# Editing a nanobody against a Parcubacteria ribonuclease P protein

Target, the ribonuclease P protein component from the Parcubacteria group: MLAKKYRLPVHKIFKIRGRTSGNNYFSVKITGNTLGFNRFGAVIGAKVSKKAVVRNKLRRLIFNTVRQNYKNMESPSGLDVLIIMKPAAVNLSEQEIKNLIIGALQRYVQ

Starting binder, a 116-residue nanobody (VHH): QVQLVESGGGLVQPRGSLRLSCAASGFIGSIDFMSWYRQAPGKEREMVSTIYTIRGMLNYSDSVKGRFTISRDNAKNTVYLHMNSLKPEDTAVYYCNALAGNENPWGQGTQVTVSS

The site is largely helical, spanning target Q95, E96, N99, L100, I102, Q106 and R107, with target N23, N24 and Y25 alongside. Initially, the binder's CDR1 meets target N99, L100 and R107, its CDR2 extends from target N99 to R107, and its CDR3 reaches target L100 and N23 to Y25. Binder framework residues cover target Q95 and E96.

All structures and binding effects here are computed, not measured. Numbering runs sequentially along each chain, without an antibody scheme. Every edit is to the binder, and each mutant is made from and compared with the incumbent, the best design so far.

## 1. L99→Y

The L99→Y mutant is expected to bind far less avidly than the incumbent, here the starting design. Binder L99, in CDR3, makes a hydrophobic contact with target L100. With tyrosine the complex cannot be modelled reliably, so poor accommodation of the larger ring is only a possible explanation.

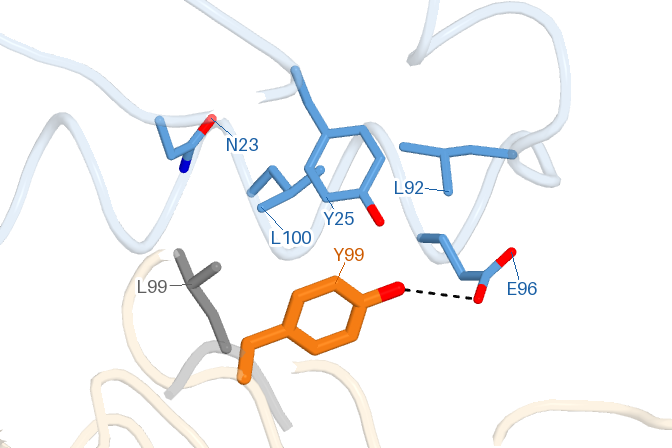
Binder L99→Y near target Y25, L92 and L100, with the old side chain gray, the new one orange and target residues blue. The close-ups each come from a single predicted structure, whose polar contacts are dashed; the text follows the consensus of the predictions, so the two can differ.

## 2. L99→F

The predicted effect of L99→F is much weaker binding. Phenylalanine keeps the contact with target L100 and adds target Y25 and L92, while binder N102 shifts its contacts and binder I54 leaves target Q106. Together with the tyrosine result, this suggests that a ring here disturbs the fit even when it touches more of the target.

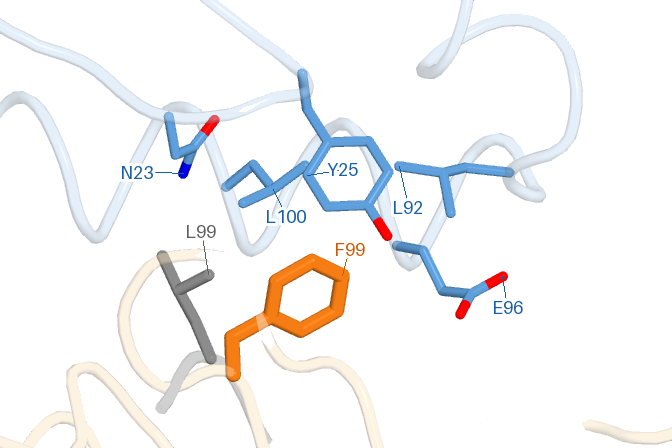
Binder L99→F beside target Y25, L92 and L100.

## 3. S35→P/T50→H/Y52→F/L99→V

With S35→P/T50→H/Y52→F/L99→V, the binder is predicted to underperform the incumbent by a wide margin. Binder S35 (CDR1) and Y52 (CDR2) both hydrogen-bond to target N99, which binder T50 grazes. The edits remove both hydroxyls and shorten the side chain facing target L100. No dependable model results, and no single edit can be blamed.

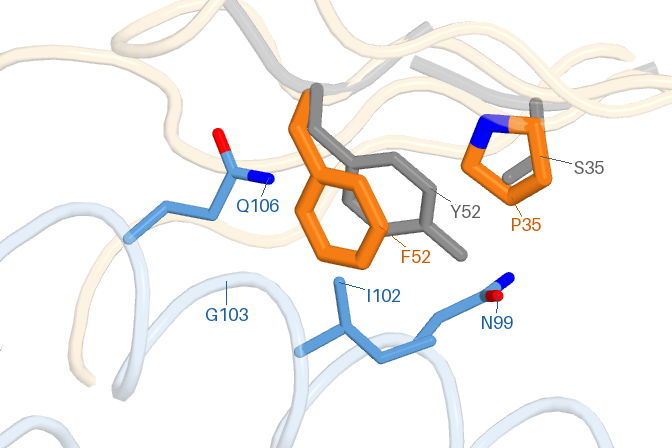
Binder Y52→F and S35→P, laid onto the incumbent's pose, with target N99, I102, G103 and Q106.

## 4. D32→V

The D32→V variant is expected to lose much of its affinity. Binder D32, in CDR1, lies against target R107 and forms a salt bridge with it. Valine cannot pair with that positive charge, a plausible cause, although the mutant's placement is too uncertain to inspect.

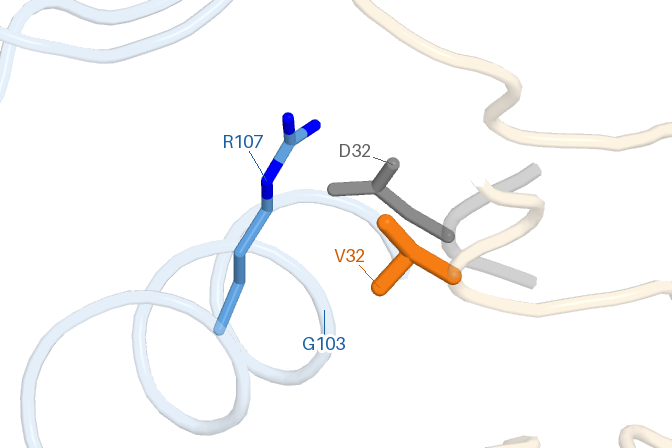
Binder D32→V near target G103 and R107.

## 5. F33→Y

Given F33→Y, the binder is predicted to bind the target better. This CDR1 ring rests on target N99 and L100 both before and after the edit. The added hydroxyl may suit the partly polar surroundings, but it gains no identified hydrogen bond, so the contacts leave the benefit unexplained. The mutant becomes the incumbent.

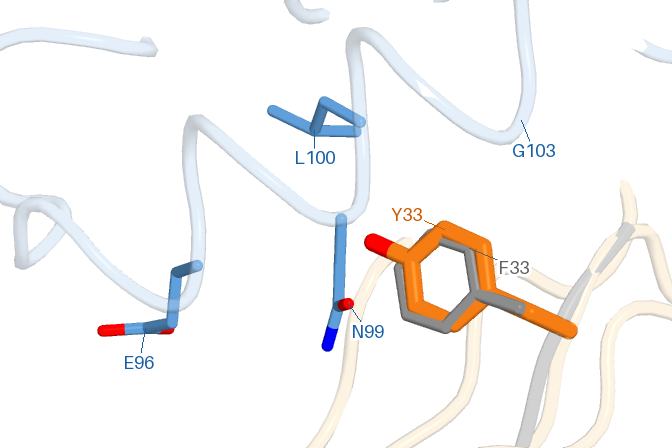
Binder F33→Y among target E96, N99, L100 and G103.

## 6. I28→T

Predicted binding under I28→T is improved. Neither residue at this CDR1 position makes lasting contact with the target, so the effect is presumably indirect, perhaps through loop shape. Elsewhere, binder G101 gains a backbone hydrogen bond to target N23, binder Y52 reaches target G103, and binder Y37 moves from target Q95 to E96, while some other contacts lapse. T28 is carried forward with Y33.

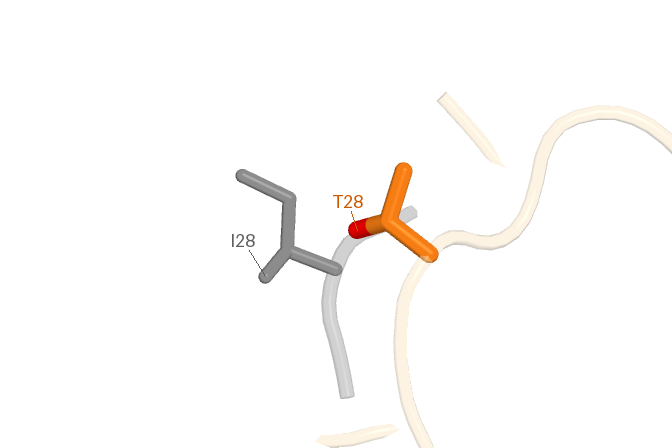
Binder I28→T, with no target residue close enough to be drawn.

## 7. D32→S

The D32→S mutant is predicted to bind far less avidly than the incumbent. A backbone hydrogen bond with target Q106 replaces the salt bridge to target R107, and binder S30 also loses its bond to that arginine. Since both hydrophobic valine and polar serine fare badly, the negative charge is probably what matters.

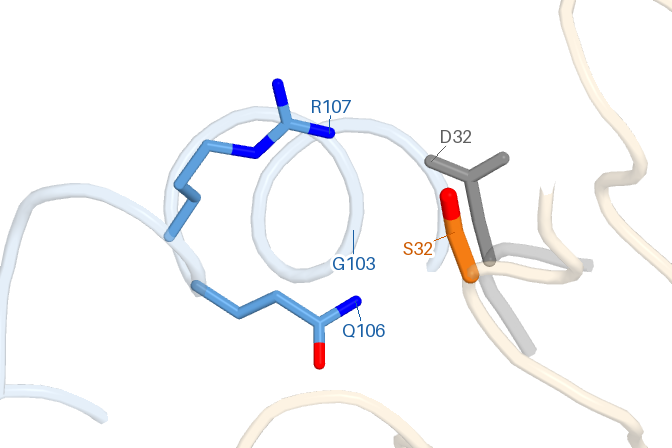
Binder D32→S near target G103, Q106 and R107.

## 8. N104→D

N104→D is expected to make binding much weaker. Aspartate preserves this CDR3 position's contact with target Y25 and even adds a hydrogen bond to it, but binder L99 loses target Y25 and binder G101 loses target N23. A negative charge may be costly beside hydrophobic target L92 and acidic target E96.

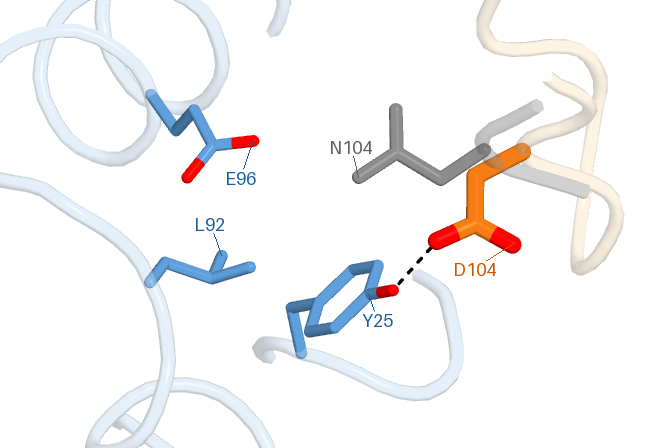
Binder N104→D near target Y25, L92 and E96.

## 9. Y33→F/T50→V/Y52→N/L99→Q

Carrying Y33→F/T50→V/Y52→N/L99→Q, the binder is computed to fall far short of the incumbent, and it has no trustworthy docked structure. The set reverses the earlier edit at 33, removes binder T50's hydrogen bond to target N99, and takes away the ring covering target I102, G103 and Q106. It also puts a polar amide where leucine met target Y25 and L100. Any of these could contribute.

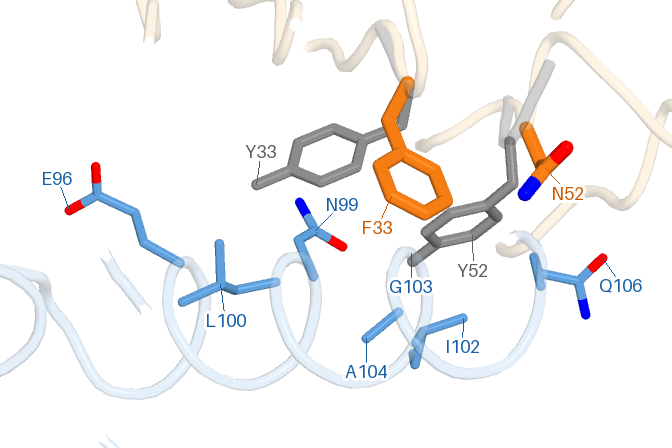
Binder Y33→F and Y52→N, laid onto the incumbent's pose, with target N99, L100, I102 and Q106.

## 10. M57→Q

The M57→Q variant is predicted to keep roughly the incumbent's affinity. In CDR2, methionine lies against target I102 and Q106, whereas glutamine hydrogen-bonds to target Q106. Binder R55 gains hydrogen bonds while binder M47 and T50 lose them, so the changes may cancel. The edit is not adopted at this step.

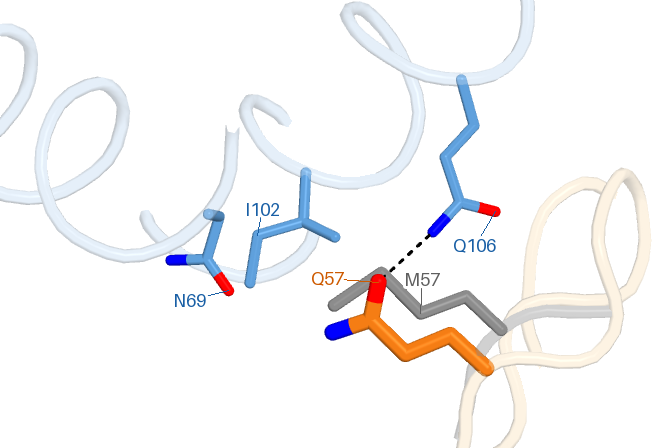
Binder M57→Q near target N69, I102 and Q106.

## 11. S30→W

If the binder is given S30→W, it is expected to bind worse. Serine in CDR1 hydrogen-bonds to target R107, while tryptophan simply leans against it. Indole rings often stack well on arginine, but this one may be too bulky so near the D32 salt bridge.

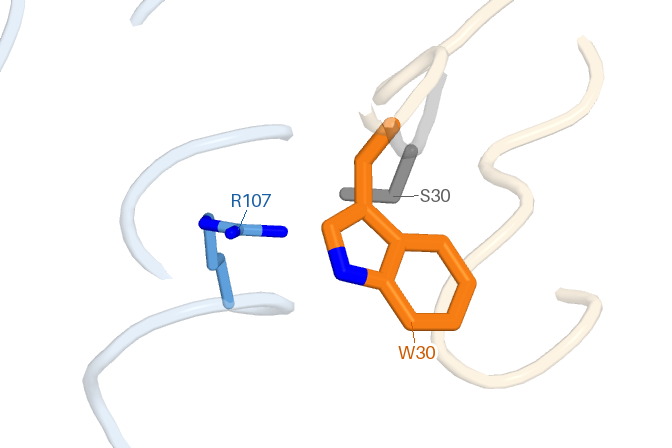
Binder S30→W beside target R107.

## 12. S30→K/D32→S/Y33→W/Y52→S

Modelled binding under S30→K/D32→S/Y33→W/Y52→S is severely impaired, with no credible arrangement of the complex. The binder trades its hydrogen bond and salt bridge to target R107 for a potentially repulsive lysine. It also enlarges the ring at target N99 and loses the one over target I102 and G103. D32→S is already very damaging alone, so little can be inferred about the others.

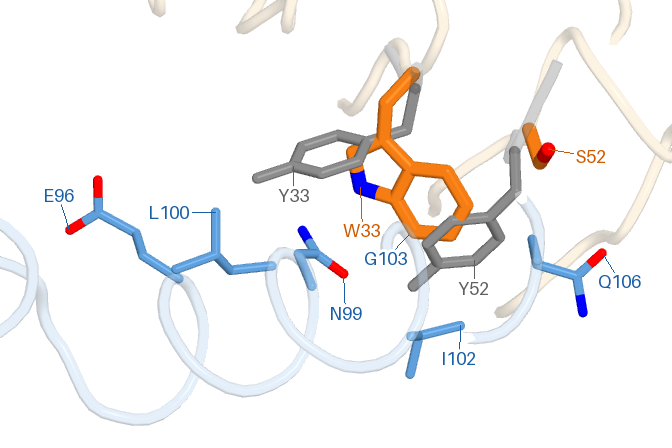
Binder Y33→W and Y52→S, laid onto the incumbent's pose, with target N99, L100, I102 and G103.

## 13. Y52→M/I54→Y/L99→S/N102→D

The Y52→M/I54→Y/L99→S/N102→D mutant is expected to bind far less avidly than the incumbent. CDR2 loses its ring at 52 and gains one where isoleucine met target R107. CDR3 loses the leucine against target Y25 and L100 and acquires a charge where asparagine bonded to the backbone of target N24. The new contacts cannot be resolved, and the effects cannot be separated.

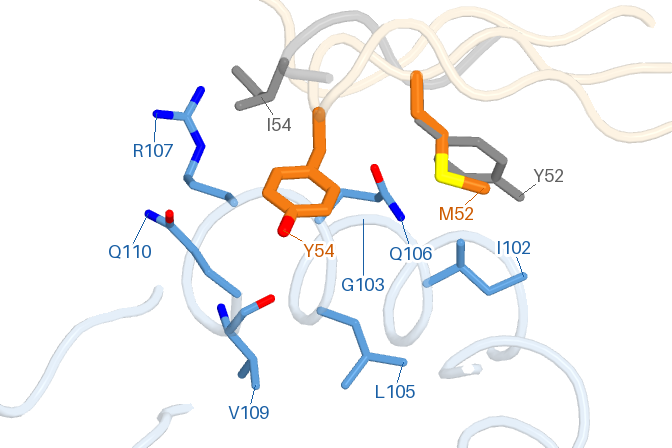
Binder Y52→M and I54→Y, laid onto the incumbent's pose, with target I102, G103, Q106 and R107.

## 14. S30→P/Y52→F/M57→Q/N104→L

The effect of S30→P/Y52→F/M57→Q/N104→L is predicted to be stronger binding. Binder P30 sits against target R107 without serine's hydrogen bond. Binder F52 likewise gives up the bond to target N99 but covers target N99, I102, G103 and Q106. Binder Q57 hydrogen-bonds to target N69 and Q106, and binder L104 adds target L92 to the existing contact with target Y25.

The two lost hydroxyls thus appear dispensable in this combination, and leucine plausibly suits the hydrophobic patch better than aspartate does. Only M57→Q has been tested alone, with little effect, so credit belongs to the set. All four edits enter the incumbent.

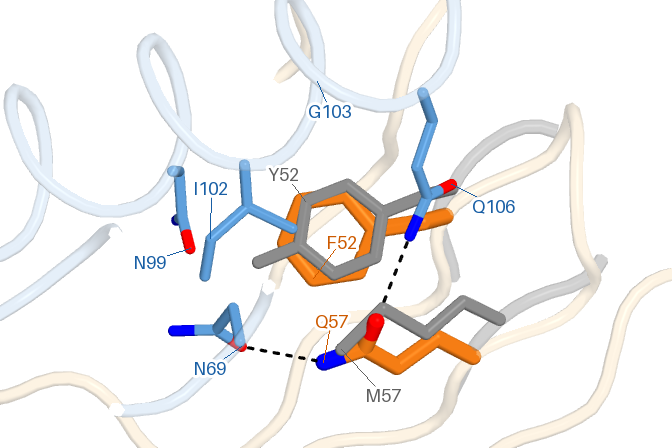
Binder Y52→F and M57→Q with target N69, N99, I102, G103 and Q106.

## 15. F52→V

With F52→V, the binder is predicted to perform far below the incumbent. Valine still touches target I102 and Q106 but no longer reaches target N99 or G103. Glycine leaves an open patch on a helix, which a broad ring can probably fill and a short branched side chain cannot.

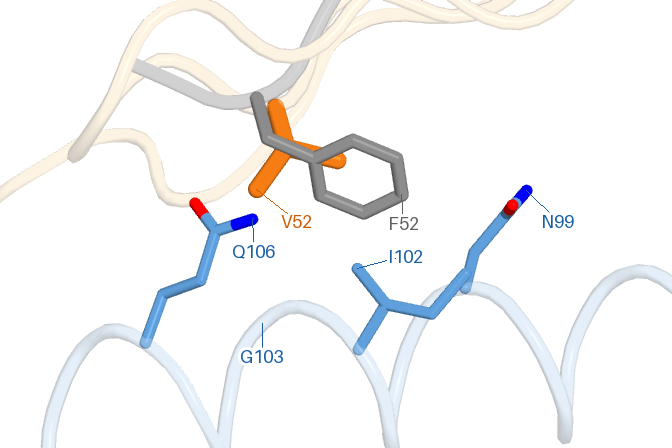
Binder F52→V facing target N99, I102, G103 and Q106.

## 16. Y33→D/S35→V/F52→G/L104→M

The Y33→D/S35→V/F52→G/L104→M variant is expected to lose a great deal of affinity, and no reliable binding geometry emerges. Both binder rings flanking target N99 disappear, along with serine's hydrogen bond to it, and methionine replaces the leucine at target Y25 and L92. Stripping the central contacts is a plausible cause, but no edit is isolated.

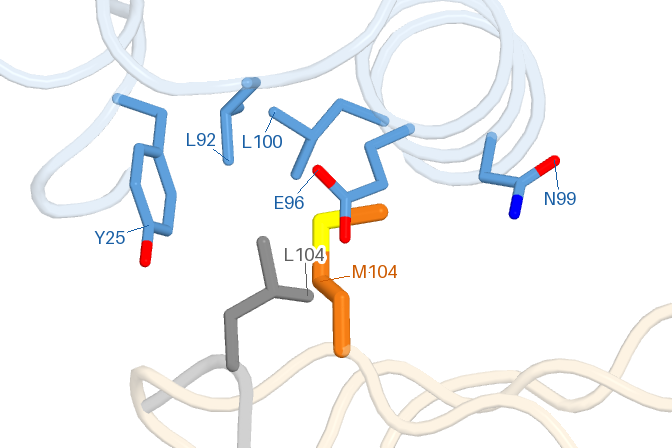
Binder L104→M near target Y25, L92 and E96.

## 17. P30→Q/I31→Y/Y33→F/F52→T

Given P30→Q/I31→Y/Y33→F/F52→T, the binder is predicted to bind much worse. Binder Q30 forms a backbone hydrogen bond with target R107, position 31 still only brushes that arginine, and F33 keeps tyrosine's contacts. Binder T52 hydrogen-bonds to target Q106 but abandons target N99, I102 and G103, and binder T50 also loses target N99. This echoes F52→V, though the reversal at 33 and the other edits may contribute.

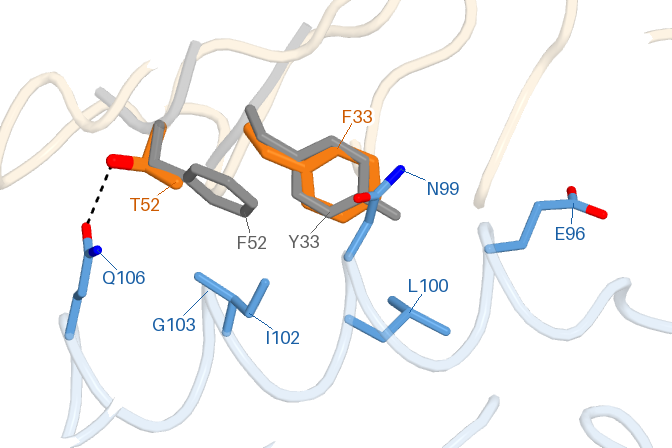
Binder F52→T and Y33→F with target N99, L100, I102, G103 and Q106.

## 18. R55→T

Computed binding under R55→T is essentially preserved. Arginine in CDR2 contacts target Q106 and shares a backbone hydrogen bond with it, and threonine also supplies both contact and a hydrogen bond. The long, charged side chain therefore seems unnecessary. The incumbent retains R55.

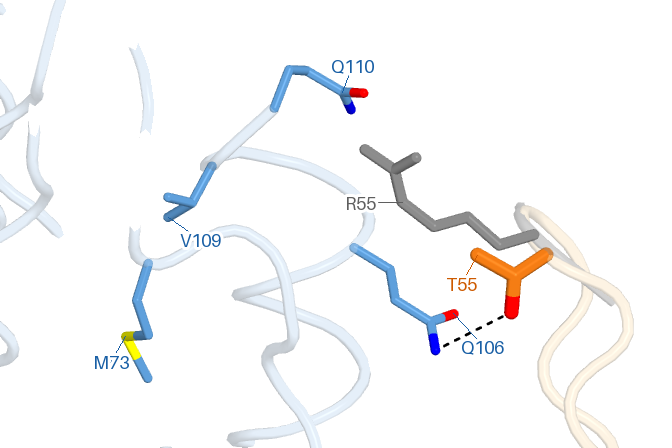
Binder R55→T near target Q106, V109 and Q110.

## 19. I54→V/N59→Y/N97→T/L99→F

The I54→V/N59→Y/N97→T/L99→F mutant is expected to bind less avidly than the incumbent. Binder V54 keeps target Q106 and R107, while T97 loses a marginal contact with target E96. Binder Y59 turns glancing contacts into a hydrogen bond to target N69 and packing against target I102, but binder Q57 loses its own bond to that asparagine. Binder F99 adds target N23 and Y25 to L100, and binder Y37 loses its bond to target N99. The earlier L99→F result makes that edit a suspect, without proving it responsible here.

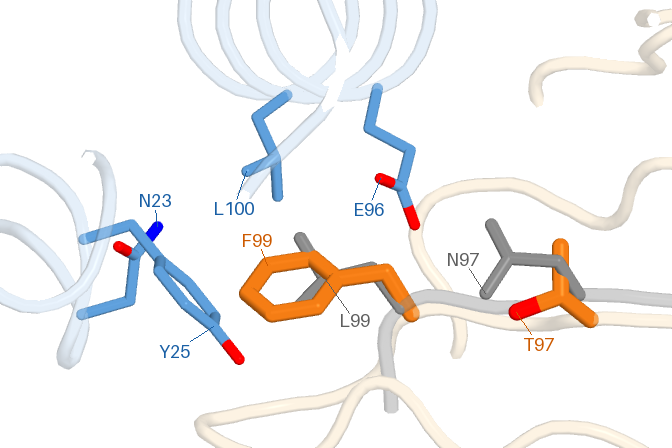
Binder L99→F and N97→T near target N23, Y25, E96 and L100.

## The final design

The best design overall is mutant 14, which carries I28→T/S30→P/F33→Y/Y52→F/M57→Q/N104→L. It is predicted to bind far better than the starting design, with a confidently modelled interface.

Final sequence: QVQLVESGGGLVQPRGSLRLSCAASGFTGPIDYMSWYRQAPGKEREMVSTIFTIRGQLNYSDSVKGRFTISRDNAKNTVYLHMNSLKPEDTAVYYCNALAGNELPWGQGTQVTVSS

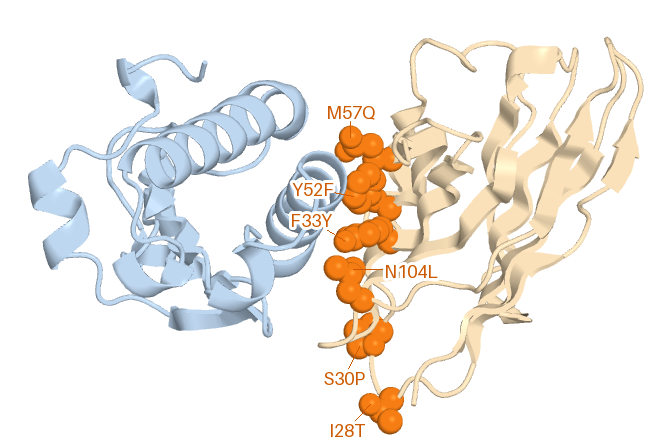
The whole final complex, with the target pale blue, the binder pale orange and side chains that differ from the start as orange spheres.

## What the target wants from a binder

The predictions favor three features most clearly: an aspartate at binder 32 to pair with target R107, an aromatic ring at binder 52 across target N99, I102, G103 and Q106, and leucine at binder 99 against target L100. They also prefer tyrosine to phenylalanine at binder 33, and threonine to isoleucine at binder 28, outside the interface.

In the final model, binder S35, Y37 and T50 surround target N99 with hydrogen bonds, and binder N102 bonds to target N24, though none is tested alone. Binder P30, F52, Q57 and L104 are favored as a group, with L104 offering a hydrophobic partner to target Y25 and L92. Binder 55 and 57 each tolerate an alternative that hydrogen-bonds to target Q106.

The predictions disfavor a neutral residue at binder 32, a small side chain at 52, a ring at 99, tryptophan at 30 and aspartate at 104. An extra contact or hydrogen bond does not by itself improve predicted binding, as L99→F and N104→D show.